User: The target is the bacteriophage T5 Orf172 DNA-binding domain-containing protein from Geodia barretti, possibly a single domain of it.

Target sequence: MAKFVGKTLEEIAALPVFPEPEETDGGTVSAGGPGYVYFITESGHTSYFKVGRTVNPKIRAGNLQTGNPRELTMQAIEVPQMKVEDRLKEAMAAKYNRANGGKEWFSGNVAEAYNLFLAIVNAA

Starting antibody Fv, numbered sequentially along each chain: VH: EVQLVESGGGLVQPGGSLRLSCAASGFTFDSQYMHWVRQAPGKGLEWVASILPVIDDTSYADSVKGRFTISADTSKNTAYLQMNSLRAEDTAVYYCARVLPVEFDQIPTPQPFGYWGQGTLVTVSS VL: DIQMTQSPSSLSASVGDRVTITCRASQSISNYLAWYQQKPGKAPKLLIYSASSLQSGVPSRFSGSRSGTDFTLTISSLQPEDFATYYCQQDKNFRVSTFGQGTKVEIK

This is the structural model for those sequences.
Amino acid sequence: MAKFVGKTLEEIAALPVFPEPEETDGGTVSAGGPGYVYFITESGHTSYFKVGRTVNPKIRAGNLQTGNPRELTMQAIEVPQMKVEDRLKEAMAAKYNRANGGKEWFSGNVAEAYNLFLAIVNAA
Amino acid sequence: EVQLVESGGGLVQPGGSLRLSCAASGFTFDSQYMHWVRQAPGKGLEWVASILPVIDDTSYADSVKGRFTISADTSKNTAYLQMNSLRAEDTAVYYCARVLPVEFDQIPTPQPFGYWGQGTLVTVSS
Amino acid sequence: DIQMTQSPSSLSASVGDRVTITCRASQSISNYLAWYQQKPGKAPKLLIYSASSLQSGVPSRFSGSRSGTDFTLTISSLQPEDFATYYCQQDKNFRVSTFGQGTKVEIK
């Protein structure tokens, strides 16, 4: 299965959109099925980054940008199973500290974290 | 400067055991796959095993499954290859290797082995 | 499992010759193929990644190309330092890899 990387807003906006995963009985959204995982940081490669999943990278980037006064940069990779996000978050939590205000953000070396993100995604 | 240094090679009898080490420096050890590749005398390269230390994710070639175990000690920046039930066909120079890192602003592609150690010779002989 | 079939196993050539080495994958590996040079007693050295991209510090006489599952390493004008053994490697993911059998390039 081919994997894609979206770097610019134009490239991200052109990515295919997948169906939303079904909610489980406990109100938890299933992580199964095709979609994207993403790595996001502030432009200029500061010390903060986030990993996540989405079926629509354009909407997700827009939502995250709305809440952030600094320009964000996203890398999105198509995966056959979005549940690989669980392994991404586990690996990032094992190595990096969470940011003060955002539980889903980490602090650390962005280049190093990006290569860990790729290692996990490419191993899936 | 990235360096990989193998050690632990030597002469061992068939059925014996040997532990190889790969000491790493100049990069973040636990966040990228480390690999063992071997080369029998006069023969080609054969991939053997890999580990991603941060989550202890391991993989093995079919020729060594059940006999070899790859591991890592992140406090020492060292990967290990425990070789048990050795056979004459395991005779080879054993290299450790690591993929090239990808810059964030570049298109990510799977990366080849850009860093190699000098190799350590394992001879399995009666 | 992905098999890499490399040919020829050896060849003899003179300085200045154009040399072509081929590698075939048993299934699609996209552009995820690398080429290495190895001299006796030394570790392999990366030449080409992503099928056609030249590694930093590698002379421009080396080039790589892809046609489907067939990959080619070309040395446009062989130099004395190019007598070595060459290997292809599929690197489709970081966790598992496969090498071709190698091609020994010898002086004629």
């Amino acid at each position: 299965m081919a994997k894609f990387v979206g770097k610019t807003l134009e490239e991200i906006a052109a990515l295919p959109v997948f169906p939303e995963p079904e909610e489980t009985d406990g109100g938890t959204v299933s992580a199964g099925g095709p979609g994207y995982v993403y790595f996001i940081t502030e432009s200029g490669h500061t010390s903060y980054f986030k990993v996540g999943r989405t079926v629509n990278p354009k909407i997700r980037a827009g939502n995250l940008q709305t809440g952030n006064p600094r320009e964000l940069t996203m890398q999105a990779i198509e995966v056959p199973q979005m549940k690989v996000e669980d392994r991404l978050k586990e690996a990032m939590a094992a190595k990096y500290n969470r940011a003060n205000g955002g539980k889903e953000w980490f602090s650390g070396n962005v280049a190093e974290a990006y290569n860990l993100f790729l290692a996990i995604v490419n191993a899936a | 400067e990235v360096q990989l240094v193998e050690s632990g090679g030597g002469l061992v009898q068939p059925g014996g055991s040997l532990r190889l080490s790969c000491a790493a420096s100049g990069f973040t050890f636990d966040s990228q796959y480390m690999h063992w590749v071997r080369q029998a005398p006069g023969k080609g390269l054969e991939w053997v095993a890999s580990i991603l230390p941060v989550i202890d994710d391991t993989s093995y070639a079919d020729s060594v499954k059940g006999r070899f175990t790859i591991s890592a000690d992140t406090s020492k920046n060292t990967a290990y290859l425990q070789m048990n039930s050795l056979r004459a066909e395991d005779t080879a120079v054993y290299y450790c290797a690591r993929v090239l890192p990808v810059e964030f602003d570049q298109i990510p592609t799977p990366q080849p082995f850009g860093y190699w150690g000098q190799g350590t010779l394992v001879t399995v002989s009666s | 499992d992905i098999q890499m079939t490399q040919s020829p196993s050896s060849l003899s050539a003179s300085v200045g010759d154009r040399v072509t080495i081929t590698c075939r994958a048993s299934q699609s590996i996209s552009n995820y193929l690398a080429w290495y040079q190895q001299k006796p007693g030394k570790a392999p050295k990366l030449l080409i990644y992503s099928a056609s991209s030249l590694q930093s510090g590698v002379p421009s006489r080396f080039s790589g190309s892809r046609s489907g599952t067939d990959f080619t390493l070309t040395i446009s004008s062989l130099q004395p330092e190019d007598f070595a053994t060459y290997y292809c490697q599929q690197d489709k993911n970081f966790r598992v890899s496969t090498f071709g059998q190698g091609t020994k390039v010898e002086i004629k």

Expert: All structures and binding effects here are computed predictions, not measurements.

User: Rate VH F104P with P108N as positive, negative or null for affinity.

Expert: Strongly negative, by prediction. In CDR-H3, F104 lies against target F39, T41, H45, T73, Q75 and Y114, with a backbone hydrogen bond to Q75, while P108 rests on target V5 and L118. The variant has no reliable pose. Losing the aromatic ring and moving a proline could spoil both packing and loop shape, but the mutations cannot be separated.

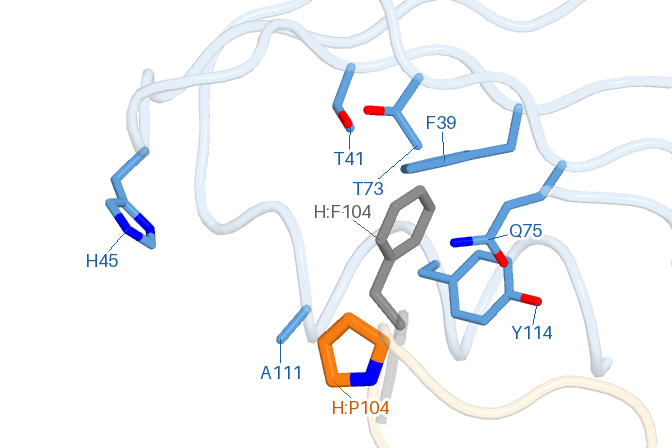
VH F104P near target F39, Q75 and Y114, with the old side chain gray, the new one orange and target residues blue. Dashes in these pictures mark polar contacts in a single prediction; only those that persist from model to model count as bonds in the text.

User: If the VH T28R, F104V variant were made, would it lose grip on the target?

Expert: Yes, its predicted grip loosens greatly. T28 in CDR-H1 hydrogen-bonds to target E112, but what arginine does there is unknown, because the variant cannot be placed with confidence. Both rounds remove F104, which suggests that valine is too small to cover its patch. The starting design remains the parent.

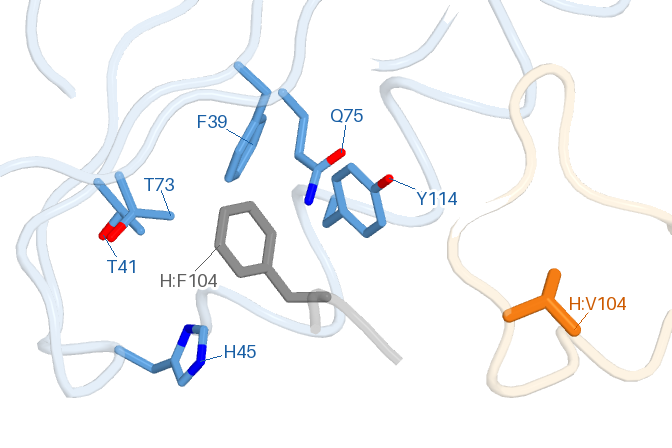
VH F104V, laid onto the parent's pose, near target F39, T73 and Y114.

User: Does VH S31G make a better or a worse binder?

Expert: A better one, as modelled, and it becomes the parent. S31 in CDR-H1 packs against target L116, whereas glycine only grazes N115 and L116. Less contact does not explain a gain; perhaps glycine relieves crowding or frees the backbone beside this target helix.

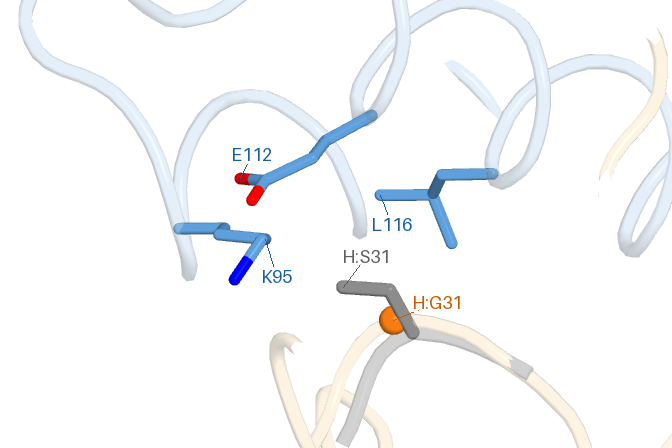
VH S31G beside target K95, E112 and L116.

User: Describe how VH E103D, Q106N and P108I together bind compared with the parent.

Expert: More weakly, the prediction says. These CDR-H3 positions mostly skim the target: 103 brushes Y114 either way, and 106 drifts from V5 toward Q75 and Y114. P108, which rests on target Q75 in this parent, becomes an isoleucine with no lasting contact, while VH F104 picks up Q75. Losing proline's rigidity is a plausible cause, though not an isolated one.

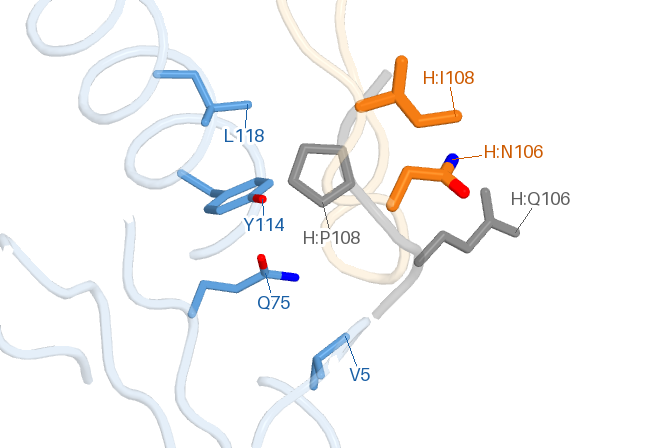
VH P108I and Q106N with target V5, Q75, Y114 and L118.

User: Claim: the VH G31T, V102Y, Q106F variant and the parent bind about equally. True or false?

Expert: False; it is predicted to bind worse. T31 presses on target K95, E112 and L116. Y102 keeps valine's backbone hydrogen bond to target N115 and its packing on L118, and F106 hardly reaches the target. CDR-H3 also rearranges, trading contacts with target V5 and G6 for a hydrogen bond to K7. Refilling position 31 may cost what glycine gained, but any of the mutations could contribute.

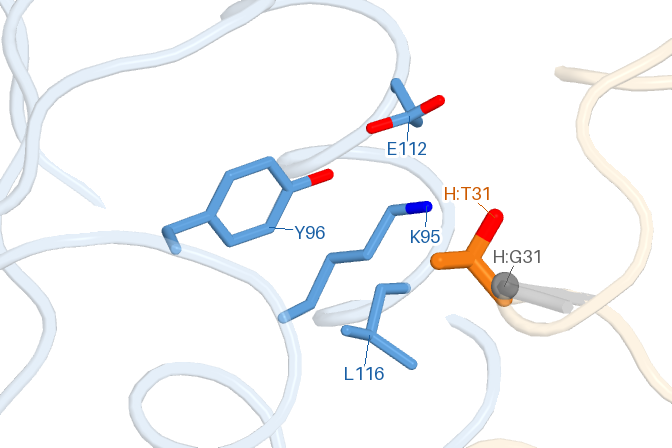
VH G31T among target K95, Y96, E112 and L116.

User: Could VH T28D with F104W weaken the interaction?

Expert: Unlikely; the pair is predicted to strengthen it and becomes the parent. D28 gives up threonine's hydrogen bond to target E112 and sits near that like charge, but forms a salt bridge with target K95. W104 keeps target F39, T41, T73 and Y114, extends over K7, M74 and Q75, and hydrogen-bonds to H45 and, through its backbone, K7. VH I107 and P108 settle onto target F4. The larger ring seems suited to this broad patch, although the salt bridge may share the credit.

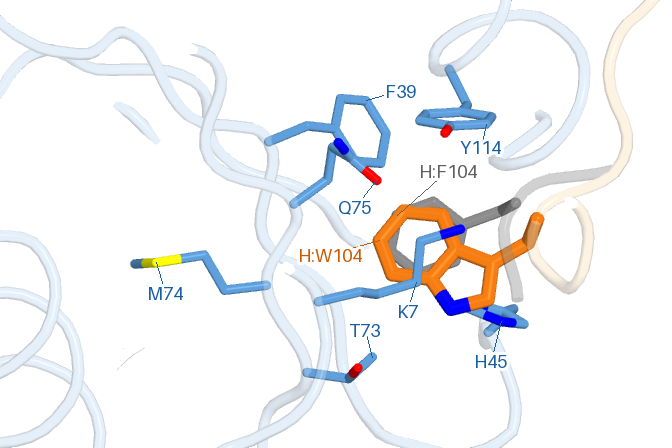
VH F104W with target K7, F39, H45, T73, M74, Q75 and Y114.

User: Rate VH D28N, Q32S and W104S together for affinity: positive, negative or null?

Expert: Heavily negative in the prediction, with no dependable pose. N28 lacks the charge that pairs with target K95, and Q32 has only slight contact with target N115 and L116 to lose. Serine cannot cover tryptophan's surface, the likeliest cause, since every variant so far without an aromatic at 104 fares this badly.

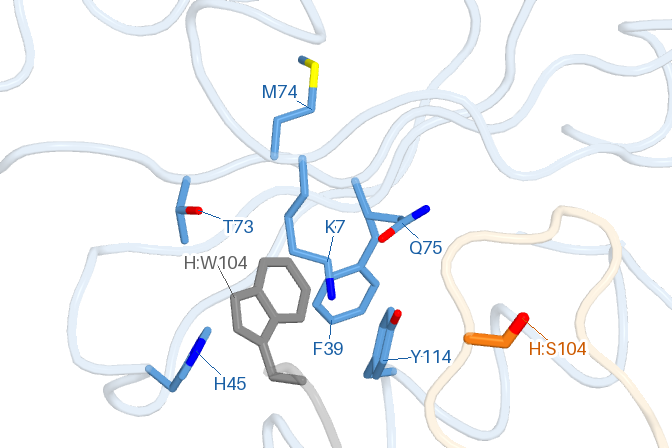
VH W104S, laid onto the parent's pose, near target F39, M74 and Y114.

User: Would a VH E103P variant lose its grip?

Expert: No, the computed grip stays about the same, so the parent stands. Either residue just brushes target Y114. Neighbouring VH W104 loses its hydrogen bond to target K7 and its contact with M74 at no evident cost. Apparently the glutamate contributes little.

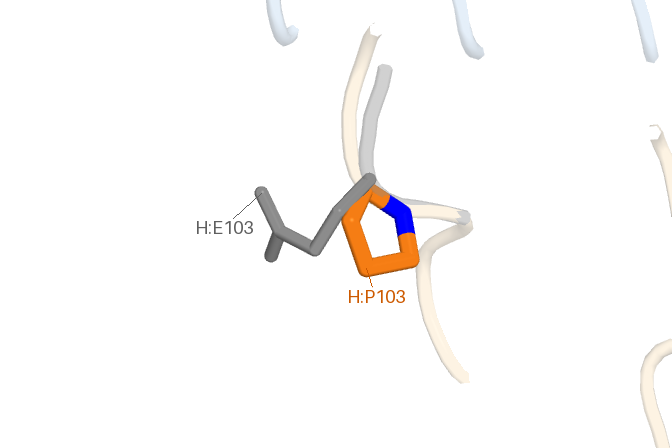
VH E103P, with no target residue close enough to be drawn.

User: Is the binder better or worse with VL Y32F?

Expert: Neither; predicted binding is comparable, and the mutation is not kept. This CDR-L1 residue goes from grazing target M1 to packing on it. A chain terminus is often mobile, which may make that contact worth little.

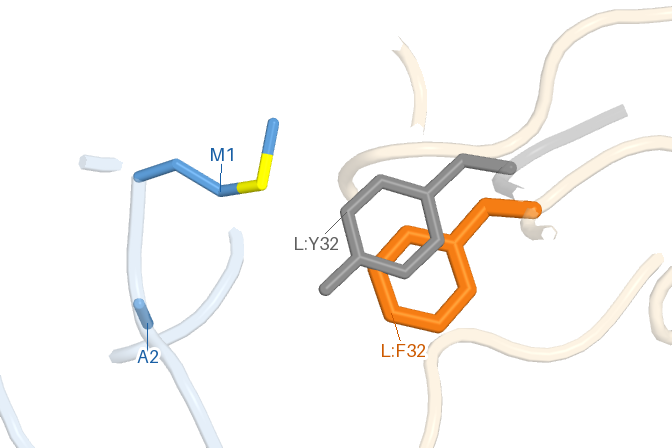
VL Y32F beside target M1 and A2.

User: How does VH D30E bind compared with the parent?

Expert: Much as the parent does, in the model. Both acids form a salt bridge from CDR-H1 to target K95, whose flexible side chain can probably accommodate either length. D30 stays.

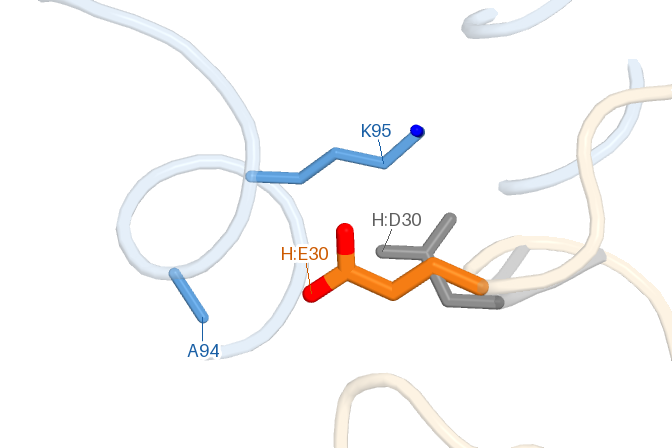
VH D30E beside target A94 and K95.

User: True or false: VH V102W and the parent bind about equally.

Expert: True, as predicted, and valine stays. Tryptophan retains the backbone hydrogen bond to target N115 and the packing on L118, and spreads onto N115 and A119, while VH V54 loses target A94. Valine, tyrosine and tryptophan all make that backbone bond, so side-chain size seems secondary here.

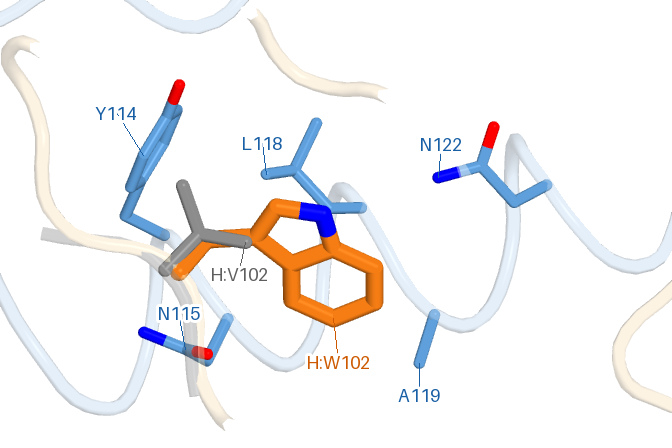
VH V102W with target Y114, N115, L118, A119 and N122.

User: Could VH Y33W and E103S, with VL D91S, weaken the interaction?

Expert: Unlikely; they are expected to strengthen it, and all pass into the new parent. W33 in CDR-H1 keeps tyrosine's packing on target A119 and A123 and adds a hydrogen bond to the A119 backbone. Small alanines plausibly let a broad ring lie close to the helix. VH 103 still only skims target Y114, and VL 91 makes no stable target contact either way. VH P110 gains target N122, while VL R95 loses its packing on A123 and nears the like-charged R87. W33 offers the most direct explanation, but removing two acids may also help.

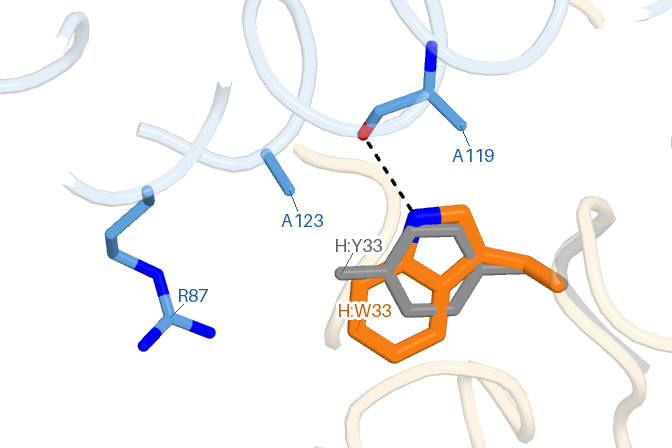
VH Y33W with target R87, A119 and A123.

User: Positive, negative or null for affinity: VH W104H, D105Y and P108W?

Expert: Negative, by prediction, and the pose shifts. Of tryptophan's whole patch, H104 holds only target Y114. D105's light touch on target K7 and P108's packing on F4 and L118 vanish, with neither new aromatic finding a steady partner. VH Q32 also loses a hydrogen bond to the target N115 backbone. Histidine is probably too small and polar, though the lost proline may matter too.

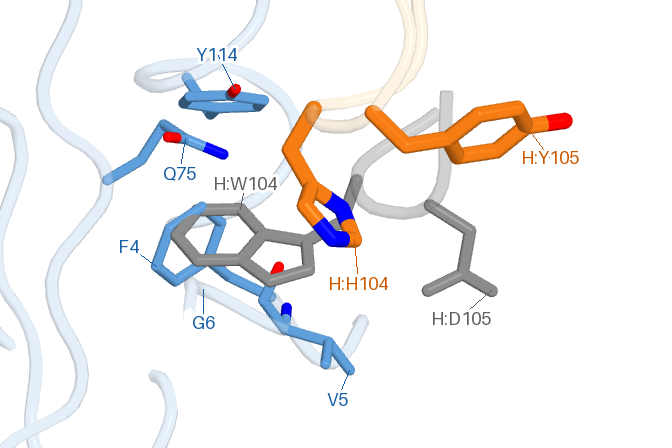
VH W104H and D105Y, with the old binder laid onto the new pose, near target F4, V5, G6, Q75 and Y114.

User: Would VH I107N loosen the grip?

Expert: No, the modelled grip is about unchanged, and the parent stands. This CDR-H3 residue swaps a glancing contact with target F4 for one with K7. VH Q106 gains a backbone hydrogen bond to target K7 as VH Q32 loses its bond to N115, changes that may offset each other.

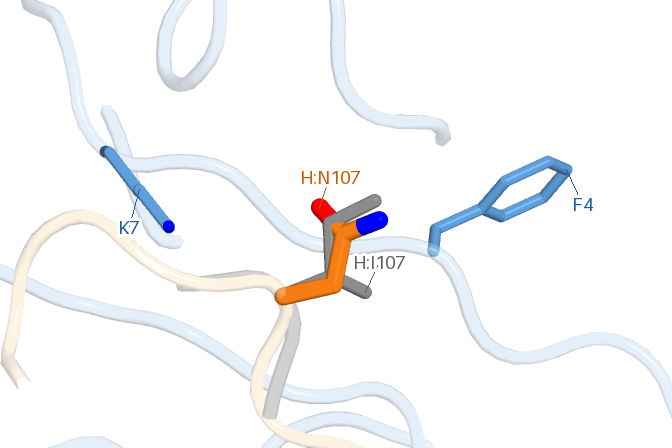
VH I107N near target F4 and K7.

User: Which design is best overall, and what does this target want?

Expert: The best carries VH T28D, S31G, Y33W, E103S and F104W with VL D91S. It is predicted to bind far better than the start, with a confidently modelled interface.

Final sequence: VH: EVQLVESGGGLVQPGGSLRLSCAASGFDFDGQWMHWVRQAPGKGLEWVASILPVIDDTSYADSVKGRFTISADTSKNTAYLQMNSLRAEDTAVYYCARVLPVSWDQIPTPQPFGYWGQGTLVTVSS VL: DIQMTQSPSSLSASVGDRVTITCRASQSISNYLAWYQQKPGKAPKLLIYSASSLQSGVPSRFSGSRSGTDFTLTISSLQPEDFATYYCQQSKNFRVSTFGQGTKVEIK

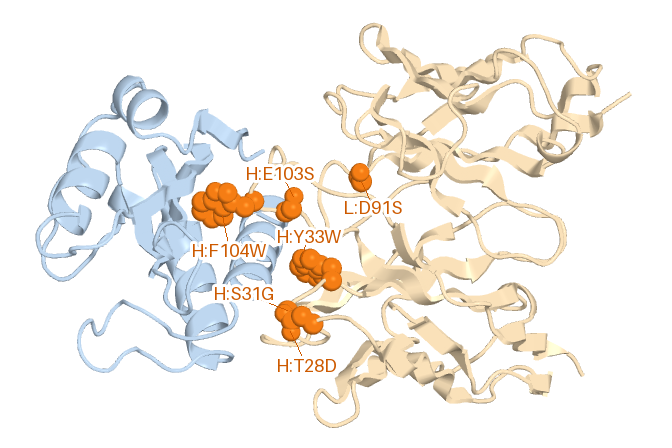
The whole final complex, with the target pale blue, the binder pale orange and side chains that differ from the start as orange spheres.

The predictions favor a large aromatic at VH 104, tryptophan in the best design, covering target F39, T41, T73, Q75 and Y114. Along the target helix from N115 to A123, they favor glycine at VH 31, tryptophan at VH 33 and a backbone hydrogen bond from VH 102. Acids at VH 28 and 30 pair with target K95. Packing by VH L52, V54, I55 and VL F94, and the salt bridge from VH D57 to target R87, support the modelled interface but are never varied.

The predictions argue against a small or polar residue at VH 104 and against replacing VH P108, although those mutations always come with others. Extra bulk at VH 102, or single swaps at VH 103, VH 107 and VL 32, brings no predicted gain.